Side-chain swaps in an antibody Fv modelled against a bacterial DUF7662 domain-containing protein

The target was a bacterial DUF7662 domain-containing protein: MTSGGRLQERRSLKYIRLAAYLAKQPSDVTRLSMSFPEFEAILGETLPENARFPSWWRNDPRKMHSRAWLTAGWETEGMVGEGERVDFVRRSDGDI

The starting Fv, with its heavy (HC) and light (LC) chains each numbered sequentially, was: VH: EVQLQQSGAELVRPGALVKLSCKASGFTLTNYLMHWVKQRPEQGLELIGWINAATRTAIYDPKFQDKASITADTSSNTAYLQLSSLTSEDTAVYYCARMEKGALLYWGQGTTLTVSS VL: DIKMTQSPSSMSASLGESVTITCKASRDVGSYVSWYQQKPWKSPKTLIYYASKLADGVPSRFSGSGSGQDYSLTISSLESDDTATYYCLQSYDPLLTFGSGTKLELK

Predicted complex (target, then binder):
């Protein structure tokens, strides 16, 4: 394992998989709801502990996980109540 | 009935190490996030950190990163807070609490720690 | 981290009056605000969660409101048992932060 670079590449790969999954959705699909197990299956690993809190799911391009759905043309609508589901909506502008 | 039973009061010397316990009953520790909260005498409440006992992953407020260690023993259904290099600043009541519905709905009775030379 | 600015720090009020305690978050916290009552030598007790939902067993004279950055706790028809310190808490972020507390005393 290379110092630093390989660890960062492994983090990037899971978010590339997320971005690819979202980008492949049919254009007539404008809303998604995903459970945490569905999300983890896409990532190939467990969600970080902070994903249990609403702030992790905000649309913040400074965060790698948020950049993944934003660059794929989607935004979160956040966590659903106290559940472990997240709602996504396709971005209307497509600017990012 | 949900209960969080904390260990008894501690009187310790500066520089010592102490391990406080929070035994859960009426629920399985691995199903909820468990938080530790500090309250200095006549002061407010502050988060130390929390643990997911299922993954044994703990998250800390940065000011406690080098002070606190949060662990859990799933076989005894007990969470622990270890505090190191104790100073008078660590004299406080320490609470454990269970997160539910976005709030700390269940609290232990608190453990008083006194650090005295 | 998210700062919760709670006011006032202390107050006195008469039996039967209504009082309001406020918390302002340093950013939008999505209604992930809860309120706690703490009496001397006791652990905190949850009054309100998710900004406005009443916790089990809490009298309806306690109510919460707010959204975004601005939240309040209202205690109507004050009783002597309401003498306590009250705290808000945001749980929007994994690093939970409390307000500094409001000591309420009845005249």
């Amino acid at each position: 394992m290379t110092s630093g670079g390989r660890l960062q590449e492994r983090r990037s790969l899971k978010y590339i998989r997320l971005a690819a999954y979202l980008a492949k959705q049919p254009s007539d699909v404008t809303r998604l709801s995903m459970s945490f197990p569905e999300f983890e299956a896409i990532l190939g690993e467990t969600l970080p502990e902070n994903a249990r809190f609403p702030s992790w799911w905000r649309n913040d391009p400074r965060k790698m996980h948020s950049r993944a759905w934003l660059t794929a043309g989607w935004e979160t609508e956040g966590m659903v109540g106290e559940g472990e589901r997240v709602d996504f909506v396709r971005r209307s502008d497509g600017d990012i | 009935e949900v209960q969080l039973q904390q260990s008894g009061a501690e009187l310790v010397r500066p520089g010592a190490l102490v391990k406080l316990s929070c035994k859960a009953s009426g629920f399985t520790l691995t199903n909820y996030l468990m938080h530790w909260v500090k309250q200095r005498p006549e002061q407010g409440l502050e988060l130390i950190g929390w643990i997911n006992a299922a993954t044994r992953t703990a998250i800390y407020d940065p000011k406690f990163q080098d002070k606190a260690s949060i662990t859990a023993d799933t076989s005894s259904n007990t969470a622990y807070l270890q505090l190191s290099s104790l100073t008078s600043e660590d004299t406080a009541v320490y609470y454990c609490a269970r997160m539910e519905k976005g709030a700390l709905l269940y609290w232990g009775q608190g453990t008083t720690l006194t650090v005295s030379s | 981290d998210i700062k919760m600015t709670q006011s006032p720090s202390s107050m006195s009020a008469s039996l039967g009056e209504s009082v309001t305690i406020t918390c302002k978050a340093s950013r939008d916290v999505g209604s992930y605000v809860s309120w706690y009552q703490q009496k001397p030598w006791k652990s905190p007790k949850t009054l309100i969660y998710y900004a406005s939902k009443l916790a089990d067993g809490v009298p309806s004279r306690f109510s919460g409101s707010g959204s975004g950055q601005d939240y309040s706790l209202t205690i109507s028809s004050l009783e002597s048992d309401d003498t306590a310190t009250y705290y808000c808490l945001q749980s929007y972020d994994p690093l939970l932060t409390f307000g500094s507390g409001t000591k309420l005393e009845l005249k």

All structures, and all judgements of whether binding rose, fell or held, were computed rather than measured.

(1) The first mutant carried LC D93S in CDR-L3, where the aspartate had hydrogen-bonded to target S55. Against the parent, meaning the best design so far, the predicted verdict was neutral. The serine only grazed target F53 and S55, suggesting that this hydrogen bond contributed little on its own. The parent was kept.

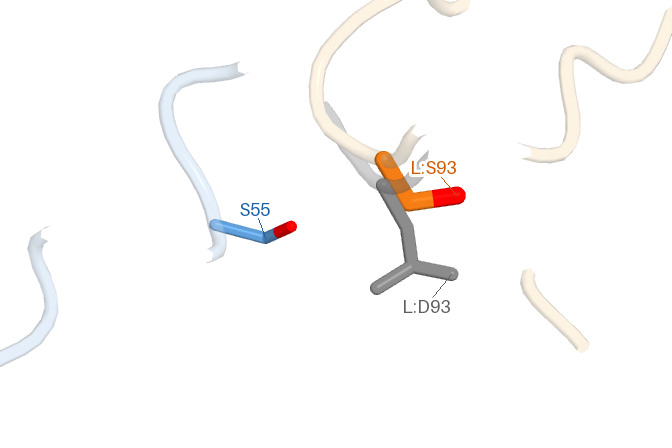
LC D93S beside target S55, with the old side chain in gray, the new one in orange and target residues in blue. These views use one predicted model apiece and draw its polar contacts as dashes; the discussion ignores those that don't recur across predictions.

(2) HC K101N replaced a CDR-H3 lysine that lay against target E82, and LC L96Q a CDR-L3 leucine that skimmed target F53. Predicted affinity was flat, and neither swap was retained. The asparagine made no lasting contact, while the glutamine settled against target F53. Either both changes were minor or a loss and a gain cancelled.

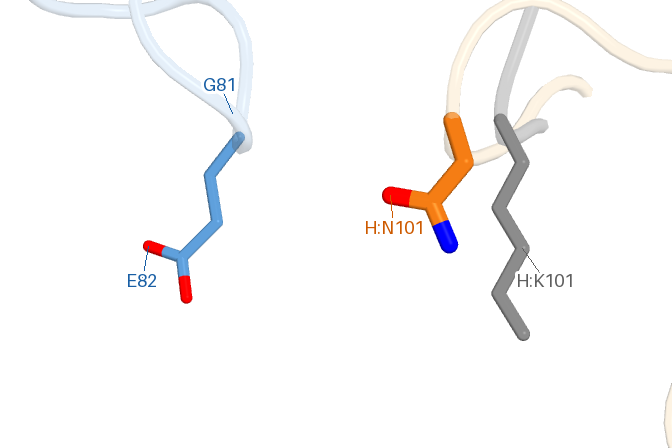
HC K101N with target G81 and E82.

(3) LC Y32I exchanged the CDR-L1 tyrosine that rested on target P54. The result was a worse predicted binder, and the parent stood. Isoleucine still reached the proline, so contact alone was not enough. Aromatic faces stack well on proline rings, and a branched aliphatic side chain probably offered a poorer fit.

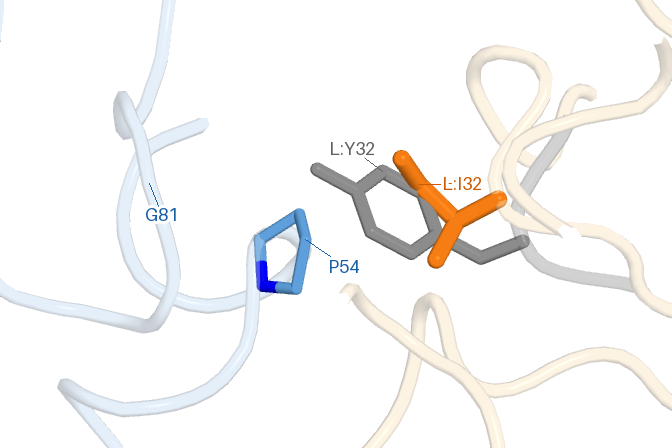
LC Y32I with target P54 and G81.

(4) LC Y92Q, D93M and P94T rewrote a stretch of CDR-L3. The tyrosine had lain against target P54 and S55 and formed backbone hydrogen bonds with the latter. The aspartate had also bonded to target S55, and the proline had touched target N50 and F53. Predicted binding went down sharply, and the mutant was discarded. It could not be placed reliably on the target. Losing both an aromatic ring and a rigid proline may have unsettled the loop, though no single swap could be blamed.

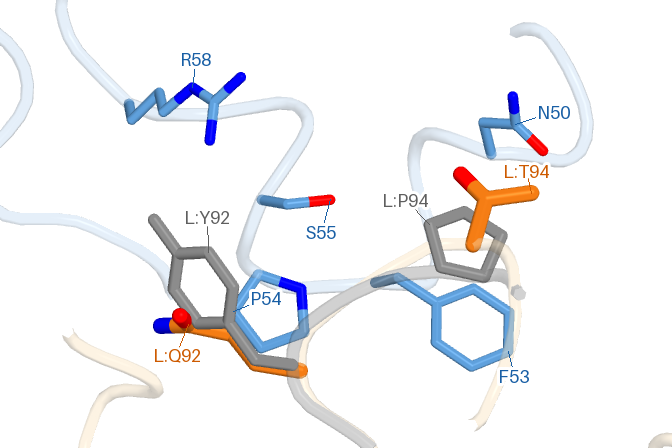
LC Y92Q and P94T, overlaid on the parent's pose, with target N50, F53, P54, S55 and R58.

(5) HC N52R altered a CDR-H2 asparagine that hydrogen-bonded to target E49, while LC Y92H altered the tyrosine on target P54 and S55. The computed verdict on the pair was unfavorable, and it was set aside. The binding geometry was too uncertain to assign contacts. The smaller, more polar histidine may have covered the proline less well, but the arginine's share was unknown.

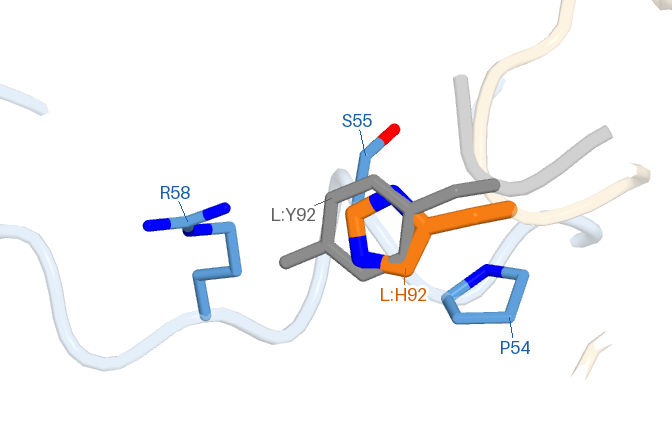
LC Y92H with target P54, S55 and R58.

(6) LC Y32K put lysine in place of the tyrosine on target P54. Predicted affinity fell steeply, and the parent was kept. No dependable model of the complex emerged. A flexible, charged side chain presumably suited the proline's nonpolar ring even less than isoleucine had.

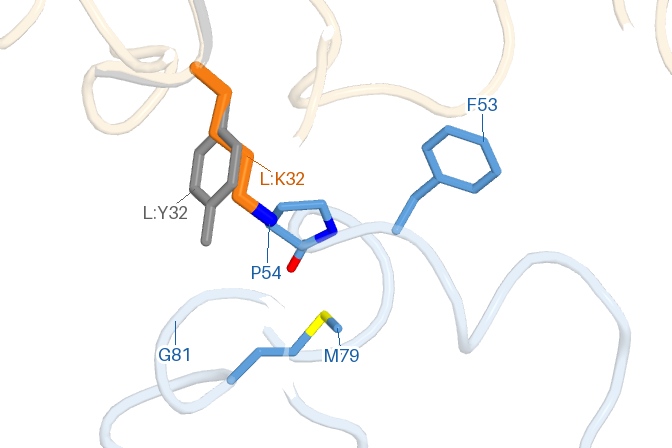
LC Y32K, overlaid on the parent's pose, with target F53, P54, M79 and G81.

(7) HC I59T, at a CDR-H2 position that brushed target N50, was combined with LC Y92R and D93T, whose original residues both engaged target S55. This was a much worse predicted binder and was dropped. Its position on the target was unresolved. The loss of the ring at LC 92 was again a suspect, as was a new positive charge near target R58, but neither was tested alone.

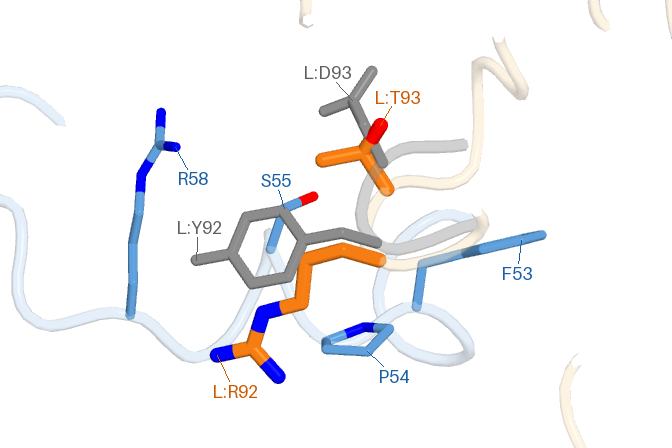
LC Y92R and D93T, overlaid on the parent's pose, with target F53, P54, S55 and R58.

(8) LC Y32V and Y92N replaced both tyrosines that touched target P54. Binding was predicted to go down a long way, leaving the parent unchanged. No trustworthy pose was found. Two small side chains probably could not supply the surface that the rings had presented to the proline.

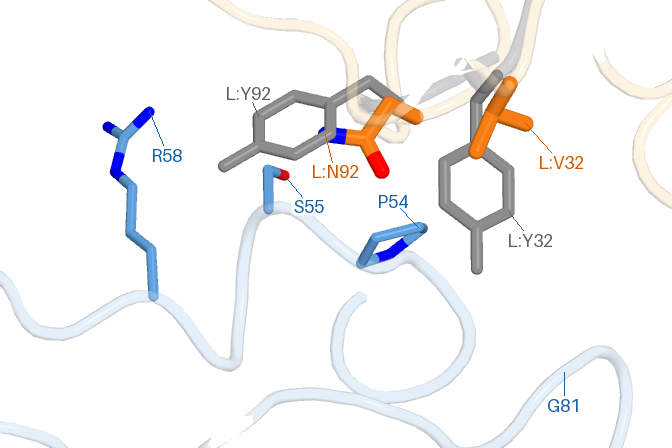
LC Y92N and Y32V, overlaid on the parent's pose, with target P54, S55, R58 and G81.

(9) LC Y32F removed only the hydroxyl from the ring on target P54, and LC Y49N shortened a framework tyrosine that grazed target E82. The predicted verdict was favorable, and this mutant became the parent. The phenylalanine kept its hold on target P54 and also reached M79 and G83. The asparagine had no stable contact, but nearby LC K53 now lay against target E82 and formed a salt bridge. Wider nonpolar packing, the new charge pair or both could have accounted for the gain.

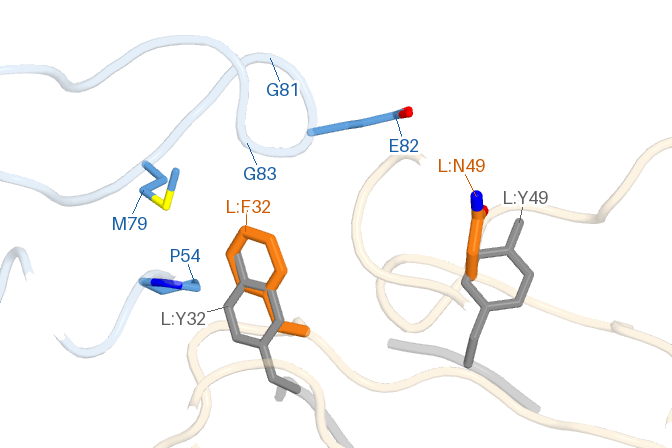
LC Y32F and Y49N with target P54, M79, G81, E82 and G83.

(10) HC G replaced L at position 33 (HC L33G), removing a CDR-H1 side chain that lay on target R52 and F53. It came with LC Y50N, at a CDR-L2 tyrosine that just reached target M79. Computed affinity was down, and neither swap was carried forward. The glycine lost both contacts, and the asparagine merely brushed target E82. A gap beside target F53 was the likelier cause, although the swaps were not separated.

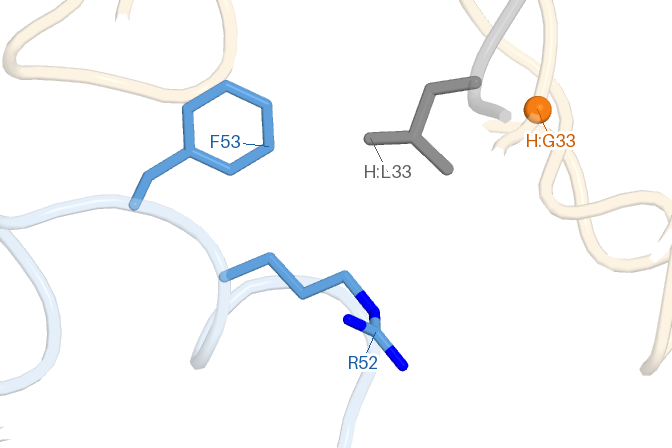
HC L33G with target R52 and F53.

(11) HC N52R again replaced the asparagine bonded to target E49, this time alongside HC M99L, at a CDR-H3 methionine in slight contact with target F53. Essentially no change in binding was predicted, so the parent remained. The leucine packed against target F53. The arginine formed a salt bridge with target E49 but also approached target R52, so repulsion may have offset attraction. Its tolerance here hinted that LC Y92H had been the costlier swap in mutant 5.

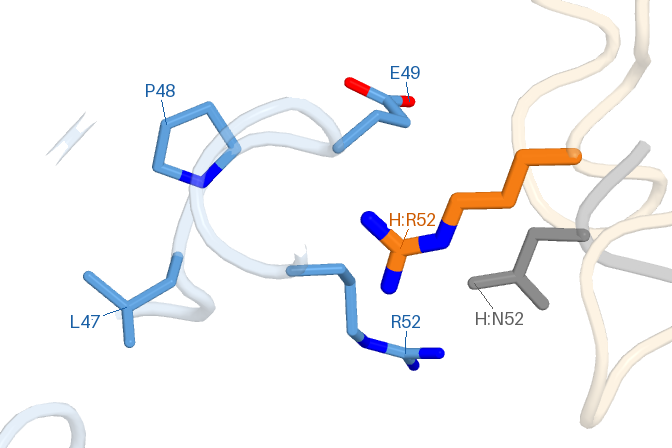
HC N52R with target L47, P48, E49 and R52.

(12) HC G102F placed an aromatic ring at a CDR-H3 glycine that had made no persistent contact. Predicted binding went up, and the mutant became the new parent. The phenylalanine lay against target P54, M79 and G83, and HC M99 now packed against target F53, although LC K53 lost its packing against target E82. The gain belonged to this single swap, most plausibly because the ring filled vacant space over a largely nonpolar patch.

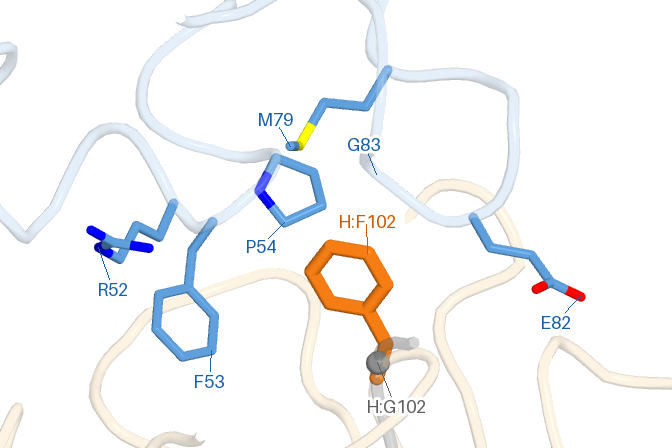
HC G102F with target R52, F53, P54, M79, E82 and G83.

(13) HC L33I changed the branching of the leucine on target R52 and F53, and LC S91P replaced a CDR-L3 serine at the edge of target F53 and P54. The modelled verdict was unfavorable, and the parent was retained. Both new residues kept their predecessors' contacts, but HC M99 no longer packed against target F53. Either the altered branching or the proline's backbone constraint may have disturbed the fit around that ring.

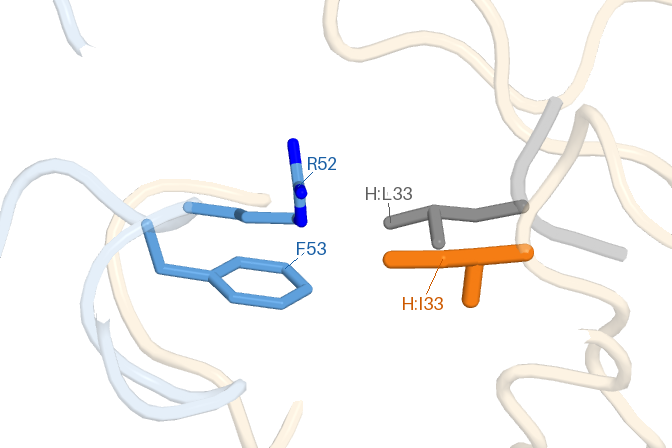
HC L33I with target R52 and F53.

(14) LC R27S removed a CDR-L1 arginine close to the like-charged target R58. LC F32Y restored the original tyrosine at a position that now touched only target P54. LC Y92F took the hydroxyl from a residue that, in this parent, lay on target P54, S55 and R58. Predicted affinity rose, and all three swaps were adopted. Both rings kept their contacts, including the backbone hydrogen bonds from LC 92 to target S55, while the serine stayed clear of the target. Relief of charge repulsion was a plausible explanation, though it was not isolated.

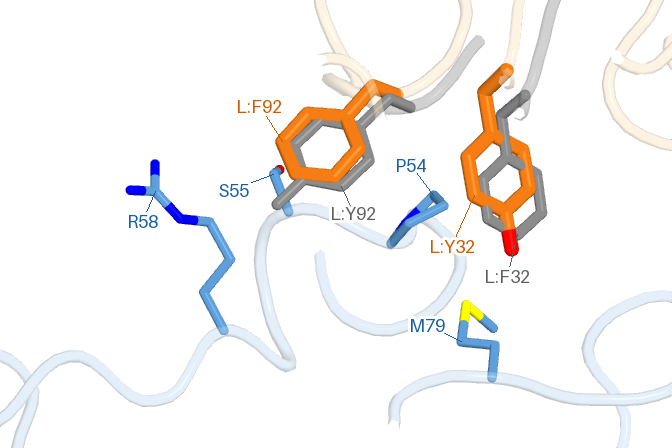
LC Y92F and F32Y with target P54, S55, R58 and M79.

(15) LC D93H replaced the aspartate that hydrogen-bonded to target S55. It gave a worse predicted binder and was not kept. Histidine rested against target S55 without the hydrogen bond. Since serine had lost that bond at no evident cost in an earlier parent, the bulk of the ring was the more likely problem.

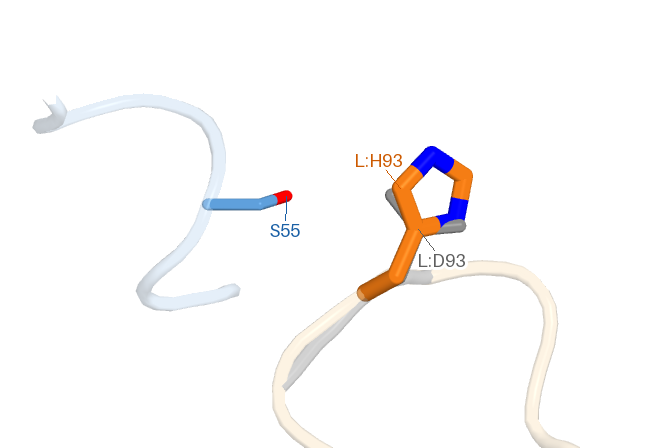
LC D93H with target S55.

(16) HC T55I removed a CDR-H2 hydroxyl that bonded to target E49, LC Y32W enlarged the ring on target P54, and LC L96V shortened a residue that skimmed target F53. Predicted binding went down heavily, and the parent stood. The complex could not be modelled with confidence. Crowding by tryptophan and the loss of a polar partner for the glutamate were both possible causes.

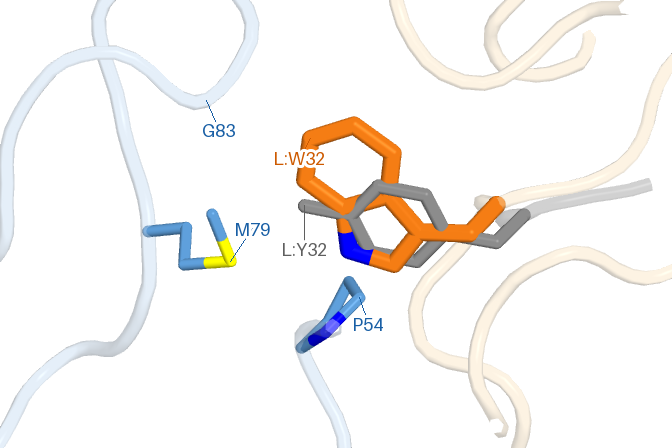
LC Y32W with target P54, M79 and G83.

The best design overall was mutant 14, which differed from the start by HC G102F and LC R27S, Y49N and Y92F. It had a confidently modelled interface and was predicted to bind far better than the starting Fv.

Its sequence was: VH: EVQLQQSGAELVRPGALVKLSCKASGFTLTNYLMHWVKQRPEQGLELIGWINAATRTAIYDPKFQDKASITADTSSNTAYLQLSSLTSEDTAVYYCARMEKFALLYWGQGTTLTVSS VL: DIKMTQSPSSMSASLGESVTITCKASSDVGSYVSWYQQKPWKSPKTLINYASKLADGVPSRFSGSGSGQDYSLTISSLESDDTATYYCLQSFDPLLTFGSGTKLELK

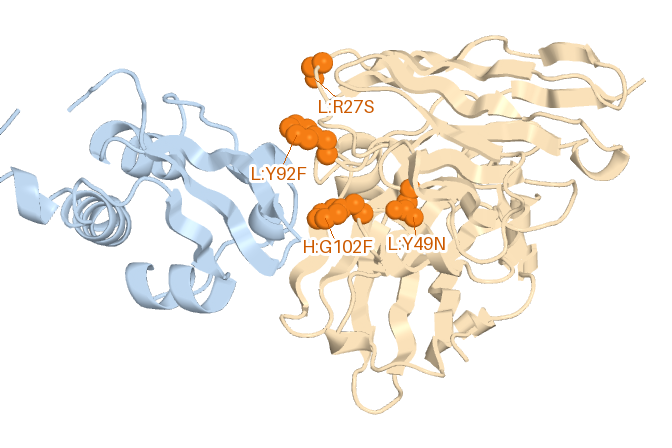
The whole final complex, with the target in pale blue, the Fv in pale orange and side chains that differ from the start as orange spheres.

Overall, the predictions favored aromatic rings around target P54: tyrosine or phenylalanine at LC 32 and LC 92, and phenylalanine at HC 102, which also covered target M79, E82 and G83. Target F53 was enclosed by hydrophobic side chains, namely HC L33, W50 and M99 and LC P94. Target E49 was met by hydrogen bonds from HC N52 and T55, and arginine at HC 52 brought no evident advantage. Target S55 was held by the backbone of LC 92, with a small polar residue, aspartate or serine, sufficient at LC 93.

The predictions disfavored aliphatic or charged replacements at LC 32 and histidine at LC 93. On the less certain evidence of combined swaps, they also argued against polar residues at LC 92, tryptophan at LC 32, glycine at HC 33 and positive charge near target R58.